Target, a DUF306 domain-containing protein from Hydrogenophaga: MTRPLNLRRRHVLLALPLTAAGCAGLSAAPAPVLVGTEWRLESLGGKDLPASSQASLTFPESGRVAGNASCNRFFGTYTQTGQKLSFSQMGSTRMACIGPAAEQETRYLAALQKATGFEVDGGRLILRLSGQEPPLRFSRVR

Starting binder, a nanobody numbered sequentially along its chain: QVQLQESGGGLVQAGGSLRLSCAASGSIDSGDPMGWYRQAPGKQREFVAISYVKELFYAGSVKGRFTISRDNAKNTVYLQMNSLEPEDTAVYYCNVRHGSKQYWGQGTQVTVSA

In silico complex, binder last:
Amino acid sequence: MTRPLNLRRRHVLLALPLTAAGCAGLSAAPAPVLVGTEWRLESLGGKDLPASSQASLTFPESGRVAGNASCNRFFGTYTQTGQKLSFSQMGSTRMACIGPAAEQETRYLAALQKATGFEVDGGRLILRLSGQEPPLRFSRVR
Amino acid sequence: QVQLQESGGGLVQAGGSLRLSCAASGSIDSGDPMGWYRQAPGKQREFVAISYVKELFYAGSVKGRFTISRDNAKNTVYLQMNSLEPEDTAVYYCNVRHGSKQYWGQGTQVTVSA
């Protein structure tokens, strides 16, 4: 008397125990913590910046952002939901500034206004921008 | 609404010192950017110093000579101005940014005679 097929049906039914364990946090890496971090801007408009560039982005406390725009300090607020990120209109110190540094400052602040999300990977921060704009790329300072 | 009251301006000889104060009335946060700008005759208003969160920033022309400090319990910011030069002559304005709004004081005159 052979009943091997009934044993196989019971093994197929054992697949039911996957009900709860399969959904828990499978893809949900915690959103990276930005507070307390400082970043140097490495590329703008898809082009690498010179090593002498002072452009930066810092997150000195929850919901607050600051940095060096090239000539001026800037400051504002941000909202974060997961990897979505947006900035308020920035204030700045508004010192007189001319030449390539002034042009870079204008472009950088304008790009920050287009941020929609971010990724942190291997000590790099990438800000995704709206439209067809190349992302902003940063390296970690601290 | 926020109101700002500056004090401490005056006339001083080159090499002298002054201390400016600015008290804010109304609701501001300790992390709000608060500081000083100045406007010399015939020139645009320019940044001098600002306190944001726990960081302090200075214009290059005043760094090492001016010191900003902040007393959050009193919602007051101070500007200690040392080694004053005739080029520091200006009306000094207090500023705070709270939310999306900027607030300015009426200004205090600083005059540095040669």

The site combined target strand residues, notably Arg64, Arg73 and Phe75, with loops spanning Pro60–Glu61 and Gln89–Met95. The binder's Pro33, Ile50, Tyr52 and Arg97 gathered around Phe75, while its Asp29 and Asp32 formed salt bridges with Arg64. All structures and binding outcomes described here came from computational prediction, not from experiment.

## Round 1: I50T and Y52I

Both swaps lay in the binder's CDR2. Ile50 had rested on the target's Phe75, while Tyr52 had contacted Arg64, Ala66 and Phe75 and hydrogen-bonded to the backbone of Val65 and Gly76. The variant ranked far lower than the starting design and had no reliable pose. Small, polar threonine may have covered Phe75 poorly, although this round could not separate the swaps.

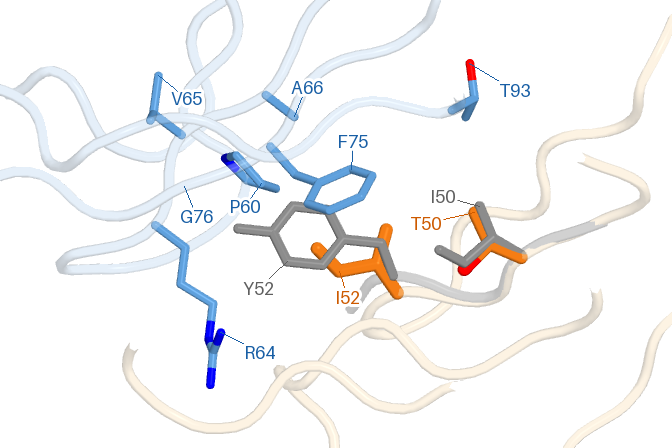
I50T and Y52I overlaid on the earlier pose near Arg64, Ala66 and Phe75, with old side chains gray, new ones orange and target residues blue. In every panel, a dashed line is a polar contact in that particular model; the text goes by what most predictions agree on, which may be fewer bonds.

## Round 2: G31V

Gly31, in the binder's CDR1, had only grazed the target's Arg64. With valine there, predicted binding was weaker and the pose uncertain. A branched side chain may have restricted a loop that benefited from glycine's flexibility.

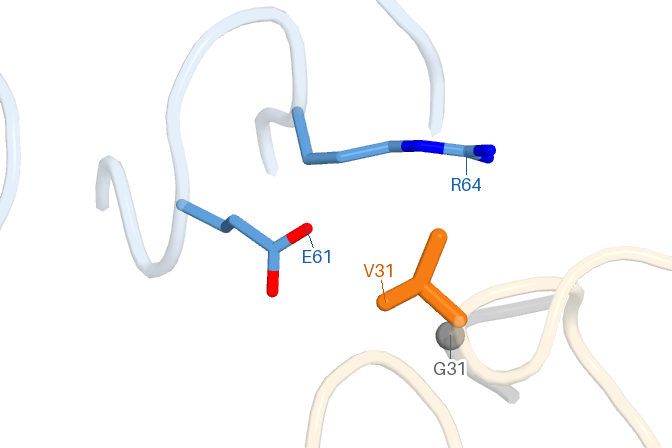
G31V beside the target's Glu61 and Arg64.

## Round 3: R97K

The binder's CDR3 residue Arg97 had lain against the target's Phe75 and Gly91. Lysine left predicted binding essentially unchanged, and the swap was not kept. It merely brushed Gly91 and Ser92, suggesting that arginine's contact with Phe75 was dispensable.

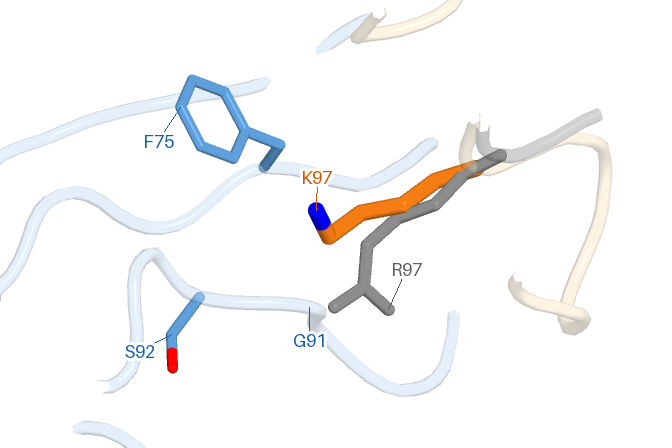
R97K with the target's Phe75, Gly91 and Ser92.

## Round 4: Y52L and V53I

Leucine replaced the binder's Tyr52 at the target's Phe75, and isoleucine replaced Val53, which had nestled against Pro60, Glu61 and Arg64. The pair was predicted to bind far worse. No dependable pose emerged. Both swaps supplied hydrophobic side chains, so shape may have been the difficulty, at either position.

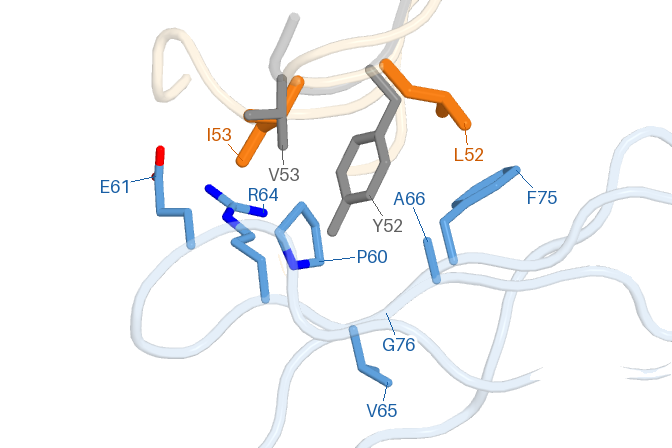
Y52L and V53I near the target's Pro60, Glu61, Arg64 and Phe75.

## Round 5: G31Q

Glutamine took the place of the binder's Gly31, at the fringe of the target's Arg64. This design ranked lower and could not be placed with confidence. Since polar glutamine fared like hydrophobic valine, added bulk or lost flexibility seemed a likelier cause than polarity.

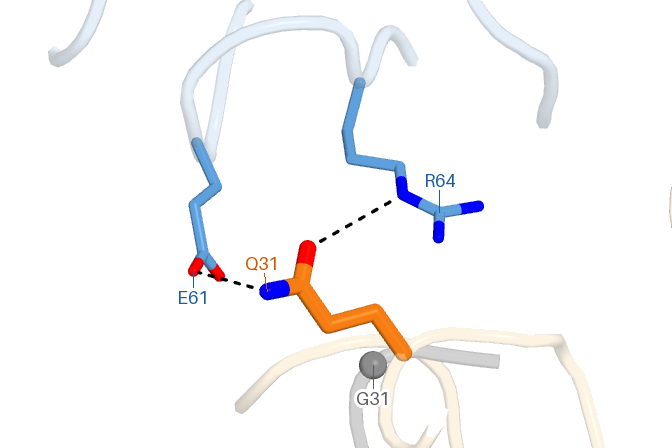
G31Q near the target's Glu61 and Arg64.

## Round 6: I50K

The binder's Ile50, which had packed against the target's Phe75, became lysine. Predicted binding was greatly reduced, and the pose was unresolved. Burying a charge beside the aromatic ring, near the positive Arg73, was probably costly.

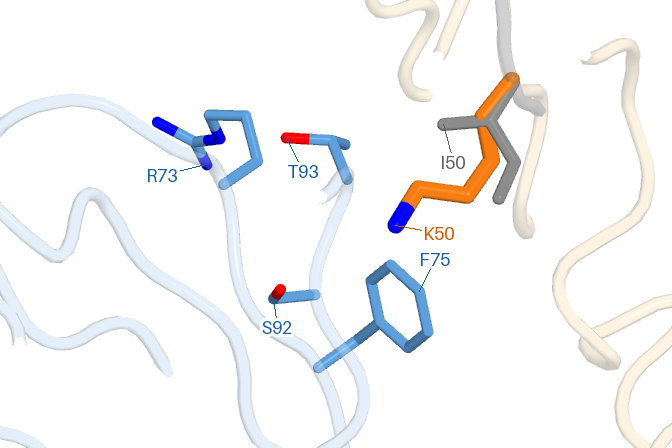
I50K superimposed on the earlier pose, by the target's Arg73 and Phe75.

## Round 7: Y52G and R97L

These swaps altered the binder's Tyr52 and Arg97, both of which had touched the target's Phe75. The result ranked far lower, without a convincing pose. Glycine presumably left a gap over Phe75, but the effect of leucine could not be disentangled in this round.

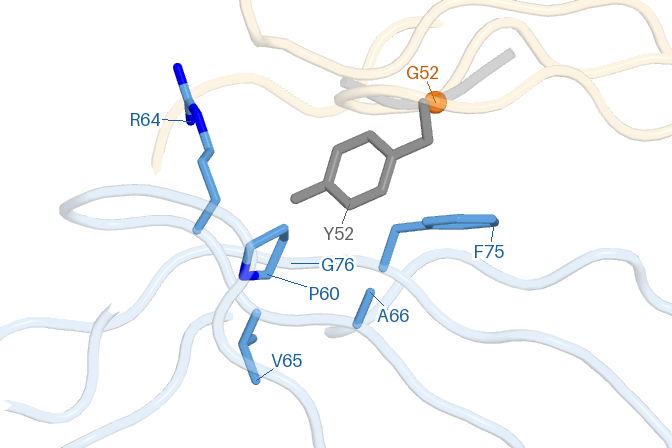
Y52G facing the target's Arg64, Ala66 and Phe75.

## Round 8: Y52R and R97K

The same binder residues flanking the target's Phe75 were changed to arginine and lysine. Predicted binding was much weaker, and no trustworthy complex formed. Because R97K alone had been neutral, Arg52 was the likelier cause, perhaps because it brought positive charge close to the target's Arg64.

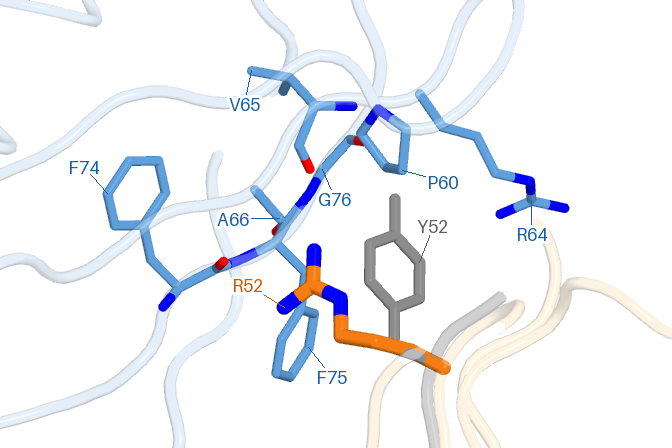
Y52R mapped onto the earlier pose, near the target's Arg64 and Phe75.

## Round 9: R97L

Leucine alone replaced the binder's Arg97, which had contacted the target's Phe75 and Gly91. The variant ranked about level with the starting design, which remained the best design so far. Leu97 still met Gly91, although the binder's Tyr52 lost contact with Arg64. Position 97 evidently needed no charge, which pointed to Y52G as the main liability in round 7.

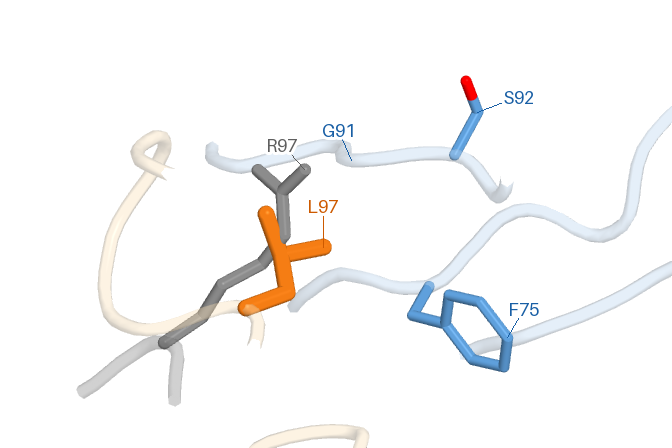
R97L alongside the target's Phe75, Gly91 and Ser92.

## Round 10: Y52I

Isoleucine alone replaced the binder's Tyr52, which had spanned the target's Arg64, Ala66 and Phe75 and hydrogen-bonded to the nearby backbone. Predicted binding was improved, and this became the best design so far.

Ile52 retained only the Phe75 contact. Elsewhere, the binder's Glu55 gained a salt bridge with Arg73, and its Arg97 gained a hydrogen bond to the Gln89 backbone. The compact side chain may have let the binder settle into these interactions while still covering Phe75. The result also implicated I50T in the round 1 loss.

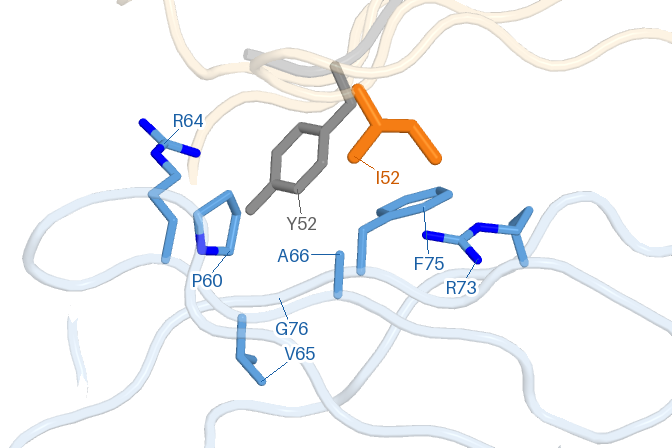
Y52I with the target's Arg64, Arg73 and Phe75.

## Round 11: G31S

In the Ile52 design, the binder's Gly31 had hydrogen-bonded through its backbone to the target's Arg64. With serine substituted, the design was predicted to bind far worse. Ser31 hydrogen-bonded to Glu61 and leaned on Arg64, but the pose shifted. That movement may have cost more than the local contacts repaid.

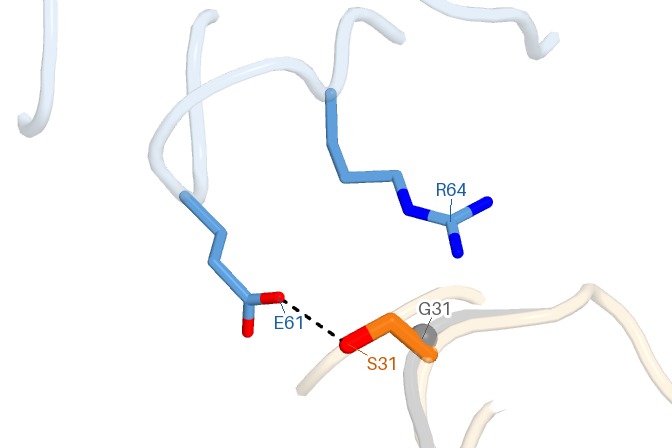
G31S with the target's Glu61 and Arg64.

## Round 12: G31S and K101R

Serine again replaced the binder's Gly31 at the target's Arg64, together with a swap of CDR3 Lys101, which had no lasting target contact. The combination ranked far below the best design so far. Ser31 made the same contacts as before, Arg101 found no steady partner, and the binder's Asp29 came near the like-charged Glu61. K101R apparently added nothing to offset the serine.

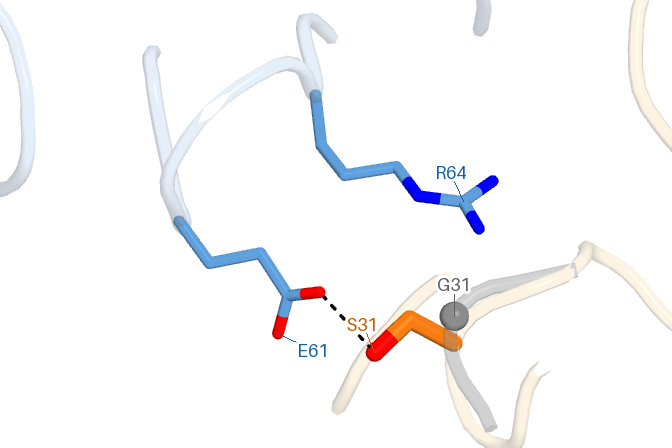
G31S from the paired swap, by the target's Glu61 and Arg64.

## Round 13: G31A and D32S

Both binder residues had engaged the target's Arg64, Gly31 through its backbone and Asp32 through a salt bridge. Predicted binding fell steeply, leaving no credible pose. Loss of the charge or stiffening of the loop could have been responsible.

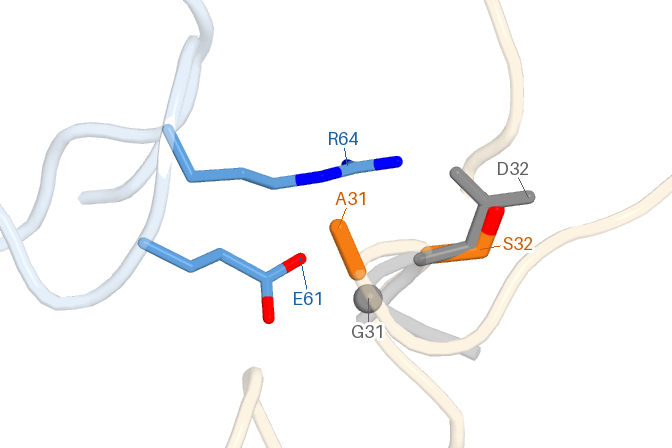
G31A and D32S laid onto the earlier pose, near the target's Glu61 and Arg64.

## Round 14: S100G

The binder's Ser100, in CDR3, had made no persistent contact with the target. Its replacement by glycine ranked far lower. Gly100 made no steady contact either, so the contacts did not explain the loss, though a more mobile CDR3 was one possibility.

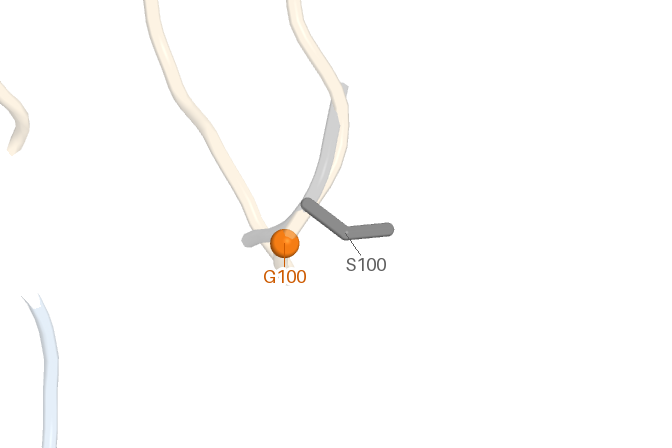
S100G, with no target residue close enough to be drawn.

## Round 15: D32N

Asparagine replaced the binder's Asp32, the salt-bridge partner of the target's Arg64. Predicted binding was far weaker, and the pose became uncertain. Asparagine has nearly the shape of aspartate but is neutral, so the charge itself probably mattered.

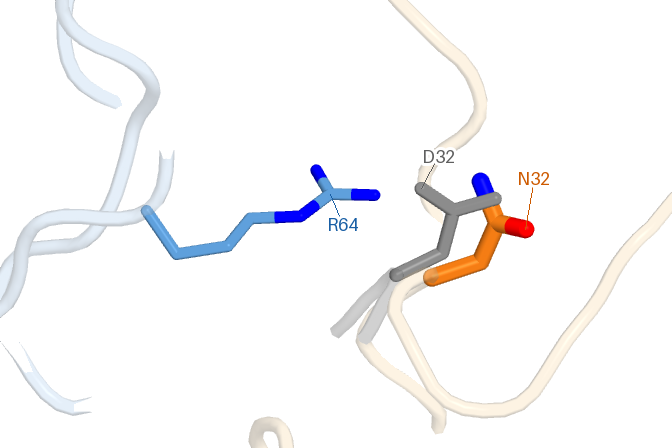
D32N next to the target's Arg64.

## Round 16: G31S and Q102E

Serine replaced the binder's Gly31, whose backbone had bonded to the target's Arg64, and glutamate replaced CDR3 Gln102, which had lacked a steady partner. Predicted binding was much stronger, and both swaps were kept.

Glu102 formed a salt bridge with the target's Arg94. Ser31 again met Glu61 and Arg64, and the binder's Asp29 again approached Glu61. Since G31S alone had ranked far lower, Q102E made the difference, plausibly by anchoring CDR3 to the Arg94 loop. Q102E was never tried alone, so whether serine helped or was merely tolerated remained unknown.

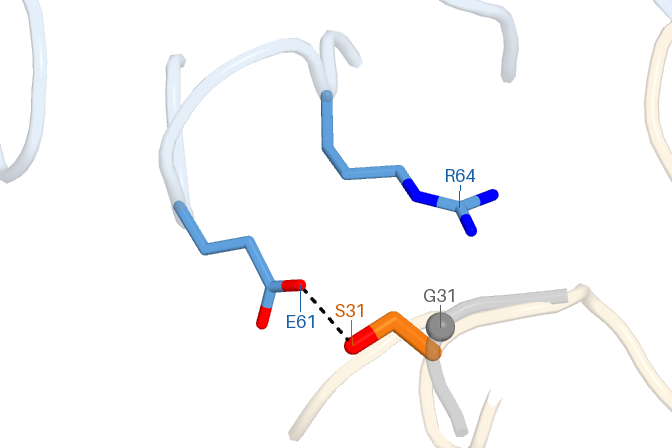
G31S from this variant, beside the target's Glu61 and Arg64.

## What the predictions favored

The best design overall carried G31S, Y52I and Q102E, had a confidently modelled interface and ranked far higher than the start.

Its sequence was: QVQLQESGGGLVQAGGSLRLSCAASGSIDSSDPMGWYRQAPGKQREFVAISIVKELFYAGSVKGRFTISRDNAKNTVYLQMNSLEPEDTAVYYCNVRHGSKEYWGQGTQVTVSA

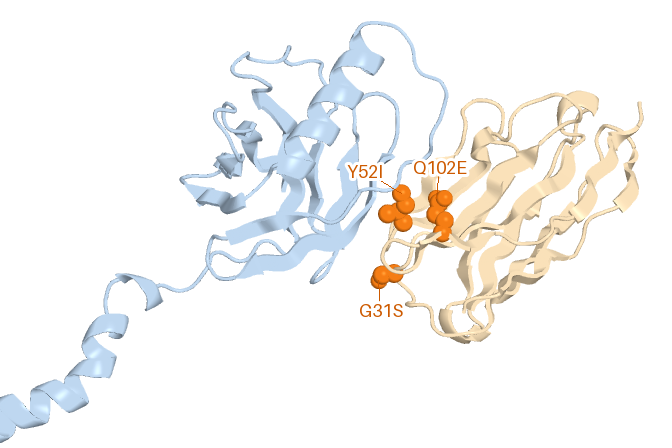
The final complex, with the target pale blue, the binder pale orange and the changed side chains as orange spheres.

The predictions favored a hydrophobic center on the target's Phe75, supplied by the binder's Pro33, Ile50 and Ile52, with its framework Phe47 covering Thr93 and Met95. Around this center, acidic binder residues met the target's arginines: Asp29 and Asp32 at Arg64, Glu55 at Arg73, and Glu102 at Arg94. These pairings came with like-charge approaches of Asp29 to the target's Glu61 and Glu55 to its Glu38, which were apparently tolerated. Binder position 97 accepted lysine or leucine in the starting design.

The predictions argued against polar or charged side chains at binder position 50, glycine or arginine at 52, neutralizing Asp32, and glycine at 100. They also disfavored bulky side chains at 31, where even serine ranked well only in the company of Glu102.